Designing a minibinder against ribosome-binding factor A

The target is ribosome-binding factor A from Deferribacterales: MRDRRVGELLRSEIMDVIIKEVNDPKIKDVVLTKIDVTKDLSIAKVYFSTYNKSAKEGIERGLNRSAGFIRHCILKGLRLKKVPTLRFIYDDSGDYGQKIDGLLKDITSE

The starting binder has 64 residues: SKREENIYYIKRLIKVLILAKKRYKRLFKKEKGGDKKIIYKMYMTINVIKIALQLISELLNELQ

A model of the two together, with the target as the first chain:
């Protein structure tokens, strides 16, 4: 099983749940830039970016408070046998290539 | 070089903006009053635009 493929599936499903099921408008102001999944599928580190950098800590806390709910929605809606525990991390890296790739994937997906 | 790399990233971000504008126009044309899926996709498109603009600003600042 390839970590990258699981990460891409999770990226799409996590954003769908955030948009549709989470009522906090501030945590909707994110784009997921990278997802690192452990090989045993126990944890997914979900990196995000936001245009509202002054609120990044509050957004990170809100996402992590909602992580259990988001995971539950993914399990309930998608028939995945196993969904890792989600840990949201603000992407403070200087990796512009990764951040741009995330934006392109978002804008080119249907 | 770092300068050339940053210029390359800015060009890619301009492409993101062009694609986002096209997606927003398409979604706006399709929106027929209260379709949550289309409205949310339009909102996500605005987020992409805002983030891309912020990244361009950061990259321009690094060129100085």
């Amino acid at each position: 099983m390839r970590d990258r493929r699981v990460g891409e599936l999770l990226r799409s499903e996590i954003m769908d749940v955030i948009i549709k099921e989470v009522n906090d408008p501030k945590i909707k102001d994110v784009v997921l830039t990278k997802i690192d999944v452990t090989k045993d599928l126990s944890i997914a580190k979900v990196y995000f970016s936001t245009y509202n950098k002054s609120a990044k800590e509050g957004i990170e806390r809100g996402l992590n408070r909602s992580a259990g709910f988001i995971r539950h929605c993914i399990l309930k809606g998608l028939r995945l046998k196993k969904v890792p525990t989600l840990r949201f991390i603000y992407d403070d890296s200087g990796d512009y290539g990764q951040k741009i790739d995330g934006l392109l994937k978002d804008i080119t997906s249907e | 070089s770092k300068r050339e790399e940053n210029i390359y990233y800015i060009k890619r971000l301009i492409k993101v903006l062009i694609l986002a504008k096209k997606r927003y126009k398409r979604l706006f044309k399709k929106e027929k009053g209260g379709d949550k899926k289309i409205i949310y996709k339009m909102y996500m498109t605005i987020n992409v635009i805002k983030i891309a603009l912020q990244l361009i600003s950061e990259l321009l600042n690094e060129l100085q």

Two binder helices face the target. Helix 1 lies along the target's C-terminal helix, which presents Y96, I100, L103, L104 and I107. Helix 2 touches that helix too, and reaches the target's I19, its loop at K28 and D29, and its Y51 and K53.

All structures and binding effects described here are computed, and none has been measured. Each variant makes substitutions in the parent sequence, meaning the best binder so far, and is compared with it.

1. What does L59R do in helix 2? Prediction: a large loss of binding. L59 rests against target Y96, and with arginine there the binder has no reliable modelled position. A charged side chain may be a poor replacement for leucine beside this ring.

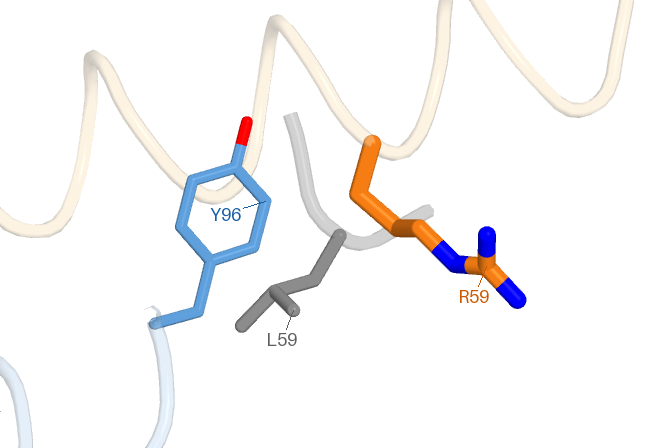
L59R beside target Y96, with the old side chain gray, the new one orange and target residues blue. Each close-up shows one of several predicted models, with close polar atoms joined by dashes; the description keeps to bonds found in a majority of the models.

2. How does L13I/K50L/L59V fare? Prediction: computed binding goes down sharply. In the parent sequence, L13, K50 and L59 touch target I100, Y51 and Y96 respectively. The variant cannot be placed with confidence, and any of its substitutions could be responsible.

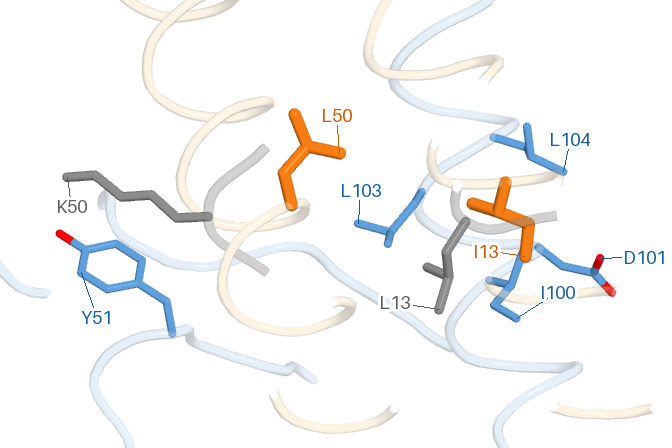
K50L and L13I on the parent's pose, near target Y51, I100 and L103.

3. What follows from V16F/L19I/E62L? Prediction: binding is expected to be much weaker. On helix 1, V16 fits against target L103 and L104 and L19 against target I107, while E62 on helix 2 hydrogen-bonds to target Y96. Phenylalanine might crowd the paired helices, but no dependable complex emerges to test this.

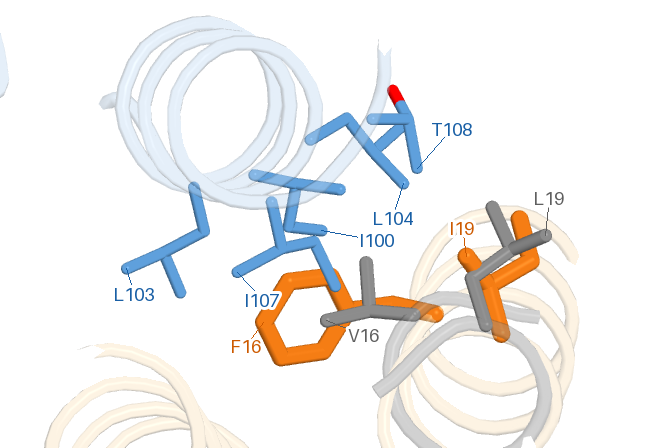
V16F and L19I with target L103, L104 and I107.

4. What happens with M44Q/Q54K, both in helix 2? Prediction: a gain in computed binding. M44 lies against target M15 and I19, whereas Q44 hydrogen-bonds to the target's V30 backbone and to its D106. Position 54 goes from grazing target Y51 and K53 to resting on Y51, although binder E58 loses its salt bridge to target K53. An amide may suit the polar groups around position 44, but neither substitution is tested alone. This variant becomes the parent sequence.

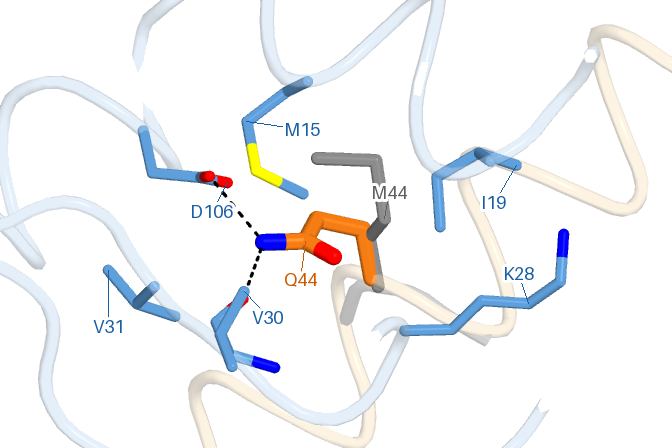
M44Q among target M15, I19, V30 and D106.

5. How does L19Y/V48H/L59V compare? Prediction: it is strongly deleterious in the model, leaving no trustworthy complex. V48 sits among target L103, D106 and I107, where histidine may be too large and polar. The contacts of L19 with target I107 and L59 with target Y96 are also at stake.

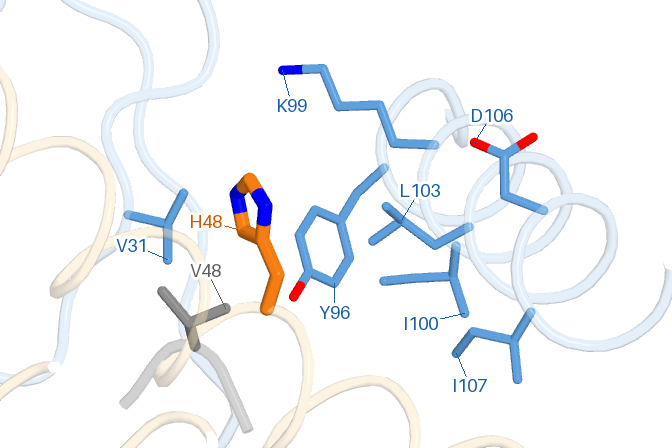
V48H with target V31, L103, D106 and I107.

6. What is the effect of Y9D/V48Q/I51K? Prediction: computed binding falls steeply. Y9 covers target Y96 and I100, V48 meets the same helix, and I51 nestles among target V31, T50, Y51 and L103. The new arrangement is uncertain, but putting charged or polar groups on these largely nonpolar surfaces is probably costly.

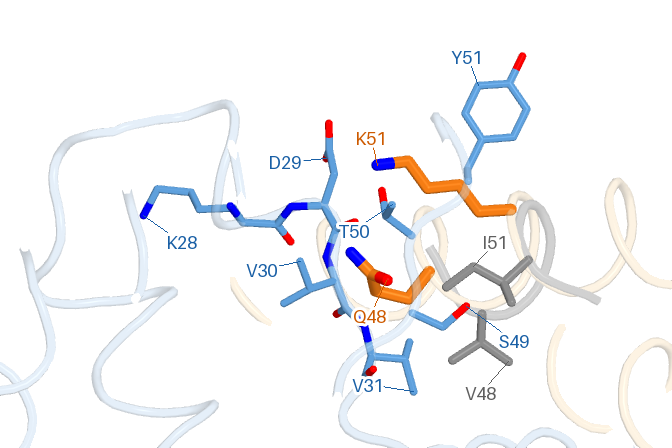
I51K and V48Q on the parent's pose, near target V31, T50 and Y51.

7. What does N47V do, midway along helix 2? Prediction: a large gain in computed binding. N47 hydrogen-bonds to the backbone of target K28 and touches target D29. Valine gives up that bond, keeps the D29 contact and adds target Y51, while binder R23 gains a hydrogen bond to the backbone of target I107. Nonpolar packing seems worth more here than the polar bond. N47V is carried forward.

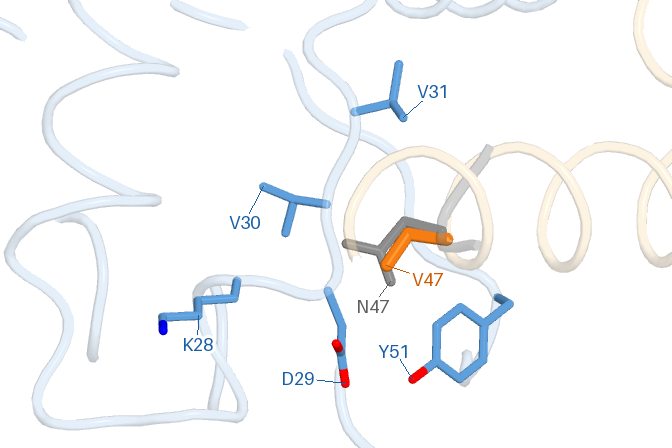
N47V with target K28, D29 and Y51.

8. Where does L19Y/A20I lead? Prediction: binding is expected to be severely impaired. Both of these helix 1 residues touch target I107 in the parent sequence, and both grow larger. There may be too little room, although the variant gives no reliable structure to show it.

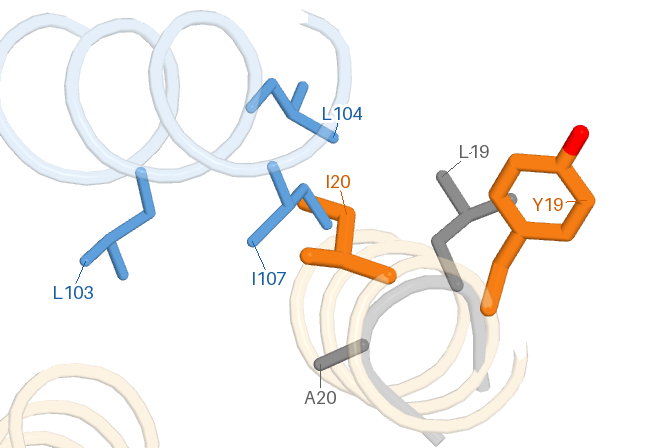
L19Y and A20I on the parent's pose, near target L103, L104 and I107.

9. What about V48I/K54S/L59I? Prediction: computed binding goes down. I48 and I59 keep their predecessors' partners, while S54 retains target Y51 but loses target K53. Binder Q44 loses its hydrogen bond to target D106, and V47 its contact with target Y51. These losses may outweigh the new contacts of E58 and E62 with target Y96.

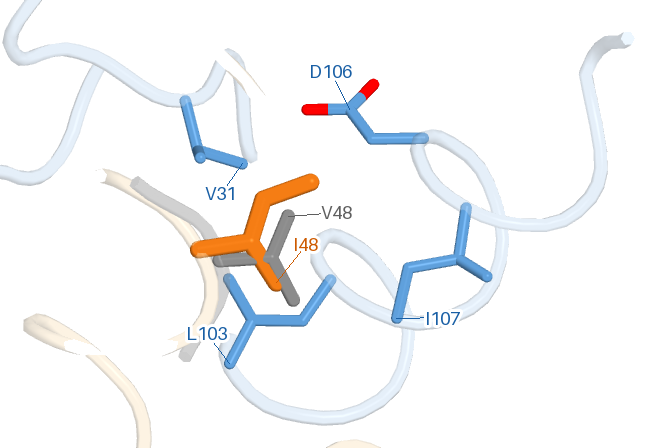
V48I among target V31, L103, D106 and I107.

10. How does the binder respond to Y9R/L59M? Prediction: a large loss of modelled binding, with no well-defined placement. Y9 and L59 both touch target Y96, and Y9 also meets target I100. Replacing the ring with a charged group may spoil this packing, though methionine could contribute.

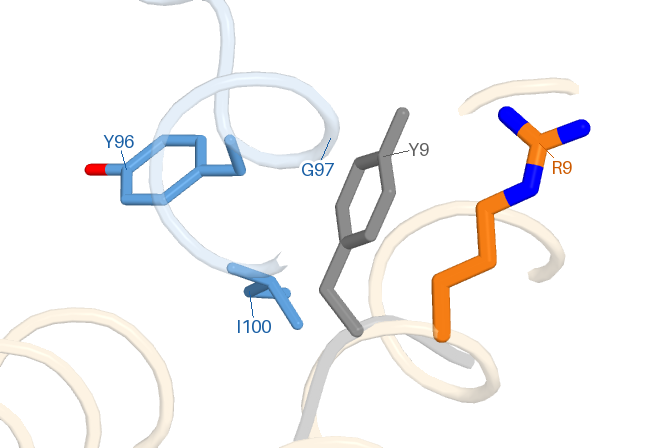
Y9R on the parent's pose, near target Y96, G97 and I100.

11. What comes of E58D/E62Q, at the end of helix 2? Prediction: it is roughly neutral. The shorter D58 loses the hydrogen bond to target Y96 while Q62 makes one, perhaps in compensation. Binder Q44 also loses its hydrogen bonds to target V30 and D106, which suggests they are dispensable. The parent sequence stays.

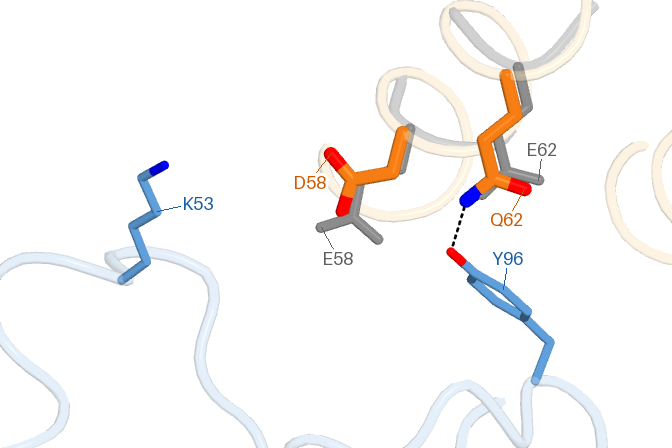
E58D and E62Q with target K53 and Y96.

12. What does K50I do? Prediction: computed binding is far weaker. K50 lies against target Y51, and the isoleucine variant finds no convincing fit. A long, flexible, positively charged side chain may suit that ring better than a branched hydrocarbon, which would also fit the variant containing K50L.

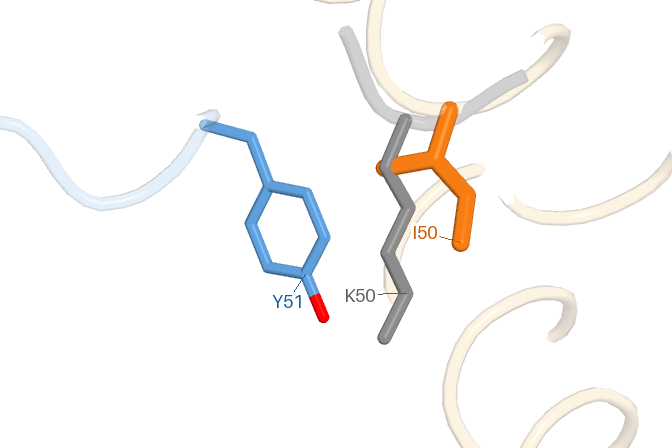
K50I beside target Y51.

13. How does Y9I/V48S/E58M fare? Prediction: a large loss. Y9 and V48 pack along the target's C-terminal helix, and E58 hydrogen-bonds to target Y96. Serine offers less nonpolar surface and methionine cannot replace that bond, but without a credible complex the cause remains open.

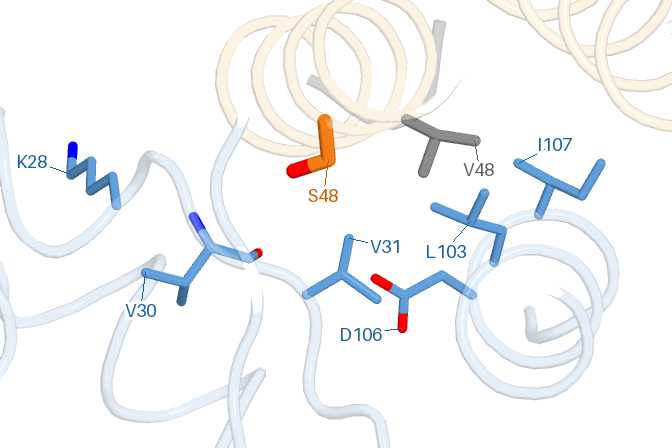
V48S on the parent's pose, near target L103, D106 and I107.

14. What happens with Y43R/V48S/I51Y? Prediction: it is expected to impair binding greatly. Y43 leans on target K28 and hydrogen-bonds to target D29, while V48 and I51 share target L103. The variant's position is unresolved. Charge repulsion at 43, a cavity at 48 and crowding at 51 are all plausible.

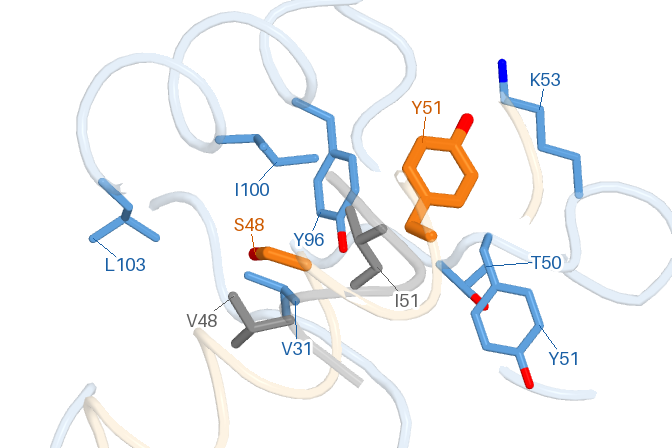
I51Y and V48S with target V31, T50, Y51 and L103.

15. What is the effect of L13V/A20M/K41Y? Prediction: computed binding drops a long way. L13 touches target I100, A20 touches target I107, and K41 hydrogen-bonds to the backbone of target E110. No secure placement results. As with A20I, bulk at position 20 may hurt, but it is not isolated.

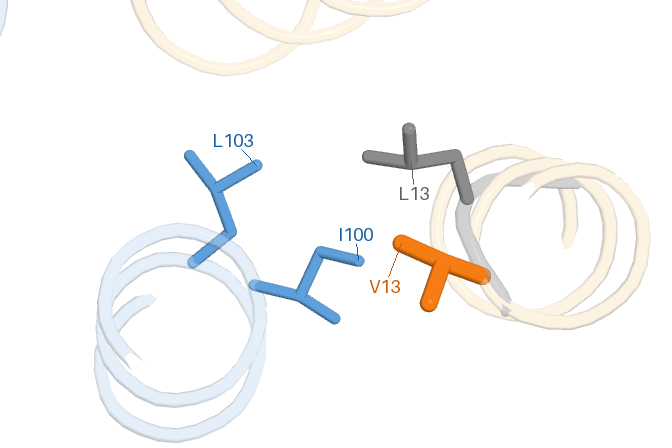
L13V on the parent's pose, near target I100 and L103.

16. How does Y40K/Y43K/V48L compare? Prediction: modelled binding is much weaker. Y40 lies on target I19 and K20, and Y43 engages target K28 and D29, but neither lysine holds a lasting contact. L48 keeps valine's partners, while nearby contacts shift: V16 gains target I107, L19 loses it, and Q44 leaves target I19. Losing the tyrosines' grip is a likely contributor.

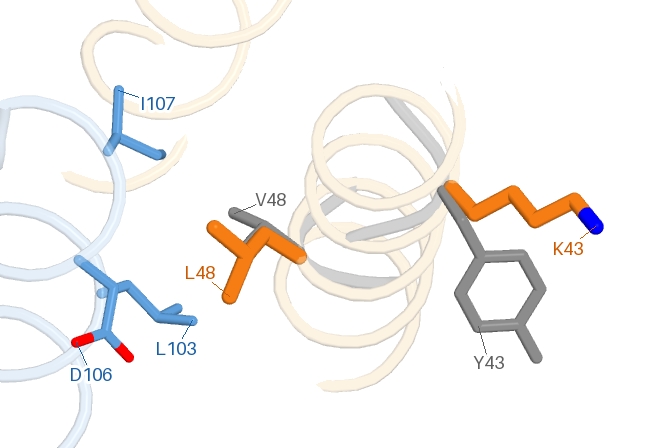
V48L and Y43K, with the parent laid onto the new pose, near target L103, D106 and I107.

17. What follows from R23M/Q44R? Prediction: it is strongly deleterious, and the modelled complex becomes unreliable. R23 hydrogen-bonds to the backbone of target D106 and I107, which methionine's side chain cannot do. Q44 sits among target I19, V30 and D106, where arginine may be too long. Either could explain the loss.

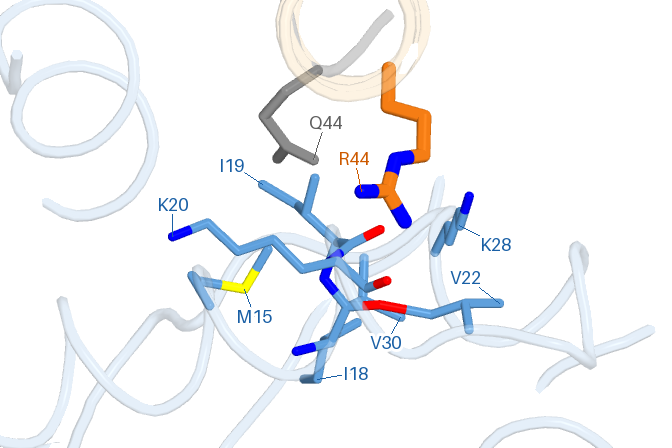
Q44R on the parent's pose, near target M15, I19 and V30.

18. What about Y40R/Q44N/K54D? Prediction: it is expected to improve binding. R40 keeps tyrosine's contacts with target I19 and K20 and adds hydrogen bonds to target N23 and the backbone of target K20 and V22, despite the like charge of target K28 nearby. N44 still touches target I19 but lacks glutamine's hydrogen bonds. D54 trades packing on target Y51 and K53 for a salt bridge to K53. Elsewhere, binder K37 pairs with target E21, and R23 loses its backbone bond to target I107. The new polar contacts probably outweigh the losses, though no single substitution can take the credit. This becomes the parent sequence.

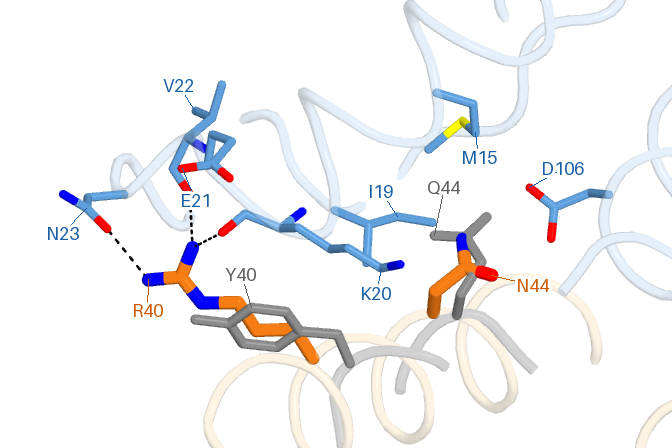
Y40R and Q44N with target I19, K20, V22 and N23.

19. What does K50I do in this new background? Prediction: again a large loss of computed binding, with no dependable placement. K50 still lies against target Y51 in the parent sequence, and the repeat strengthens the inference that lysine suits this ring better than isoleucine.

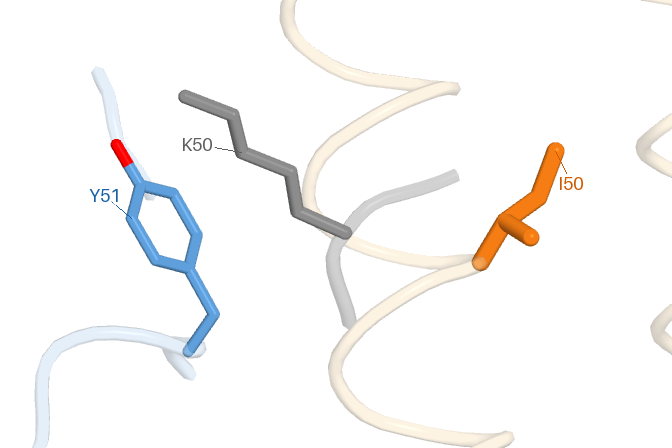
K50I on the parent's pose, beside target Y51.

The best design is variant 18, which differs from the start by Y40R/M44N/N47V/Q54D and is predicted to bind far better: SKREENIYYIKRLIKVLILAKKRYKRLFKKEKGGDKKIIRKMYNTIVVIKIALDLISELLNELQ

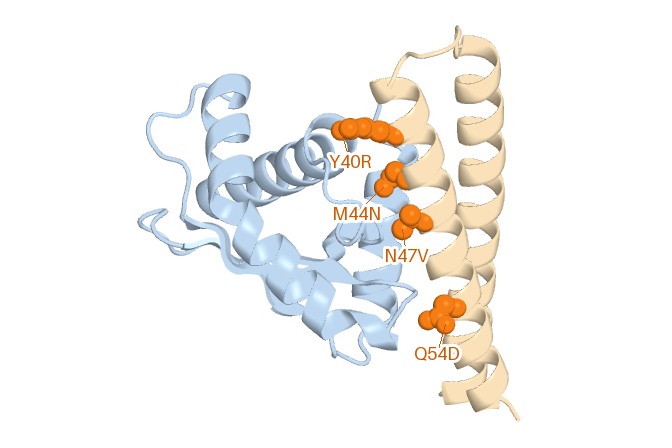
The final complex, with the target pale blue, the binder pale orange and side chains that differ from the start as orange spheres.

The predictions favor a close nonpolar fit along the target's C-terminal helix, supplied by binder Y9, L13, V16, L19 and A20 on helix 1 and V48, I51, L55 and L59 on helix 2. The clearest preferences come from single substitutions: valine over asparagine at 47 and lysine over isoleucine at 50, both beside target Y51, and leucine over arginine at 59, beside target Y96.

Around this core, the predictions favor matched polar groups, though the evidence comes from combined substitutions. Arginines at binder positions 23 and 40 reach the target backbone, Y43 engages target K28 and D29, an amide fits at 44, and D54 pairs with target K53. Positions 58 and 62 tolerate a conservative polar exchange. The predictions argue against placing charge in the nonpolar core, adding bulk at 16, 19 or 20, replacing V48 or I51, and putting lysines at both 40 and 43.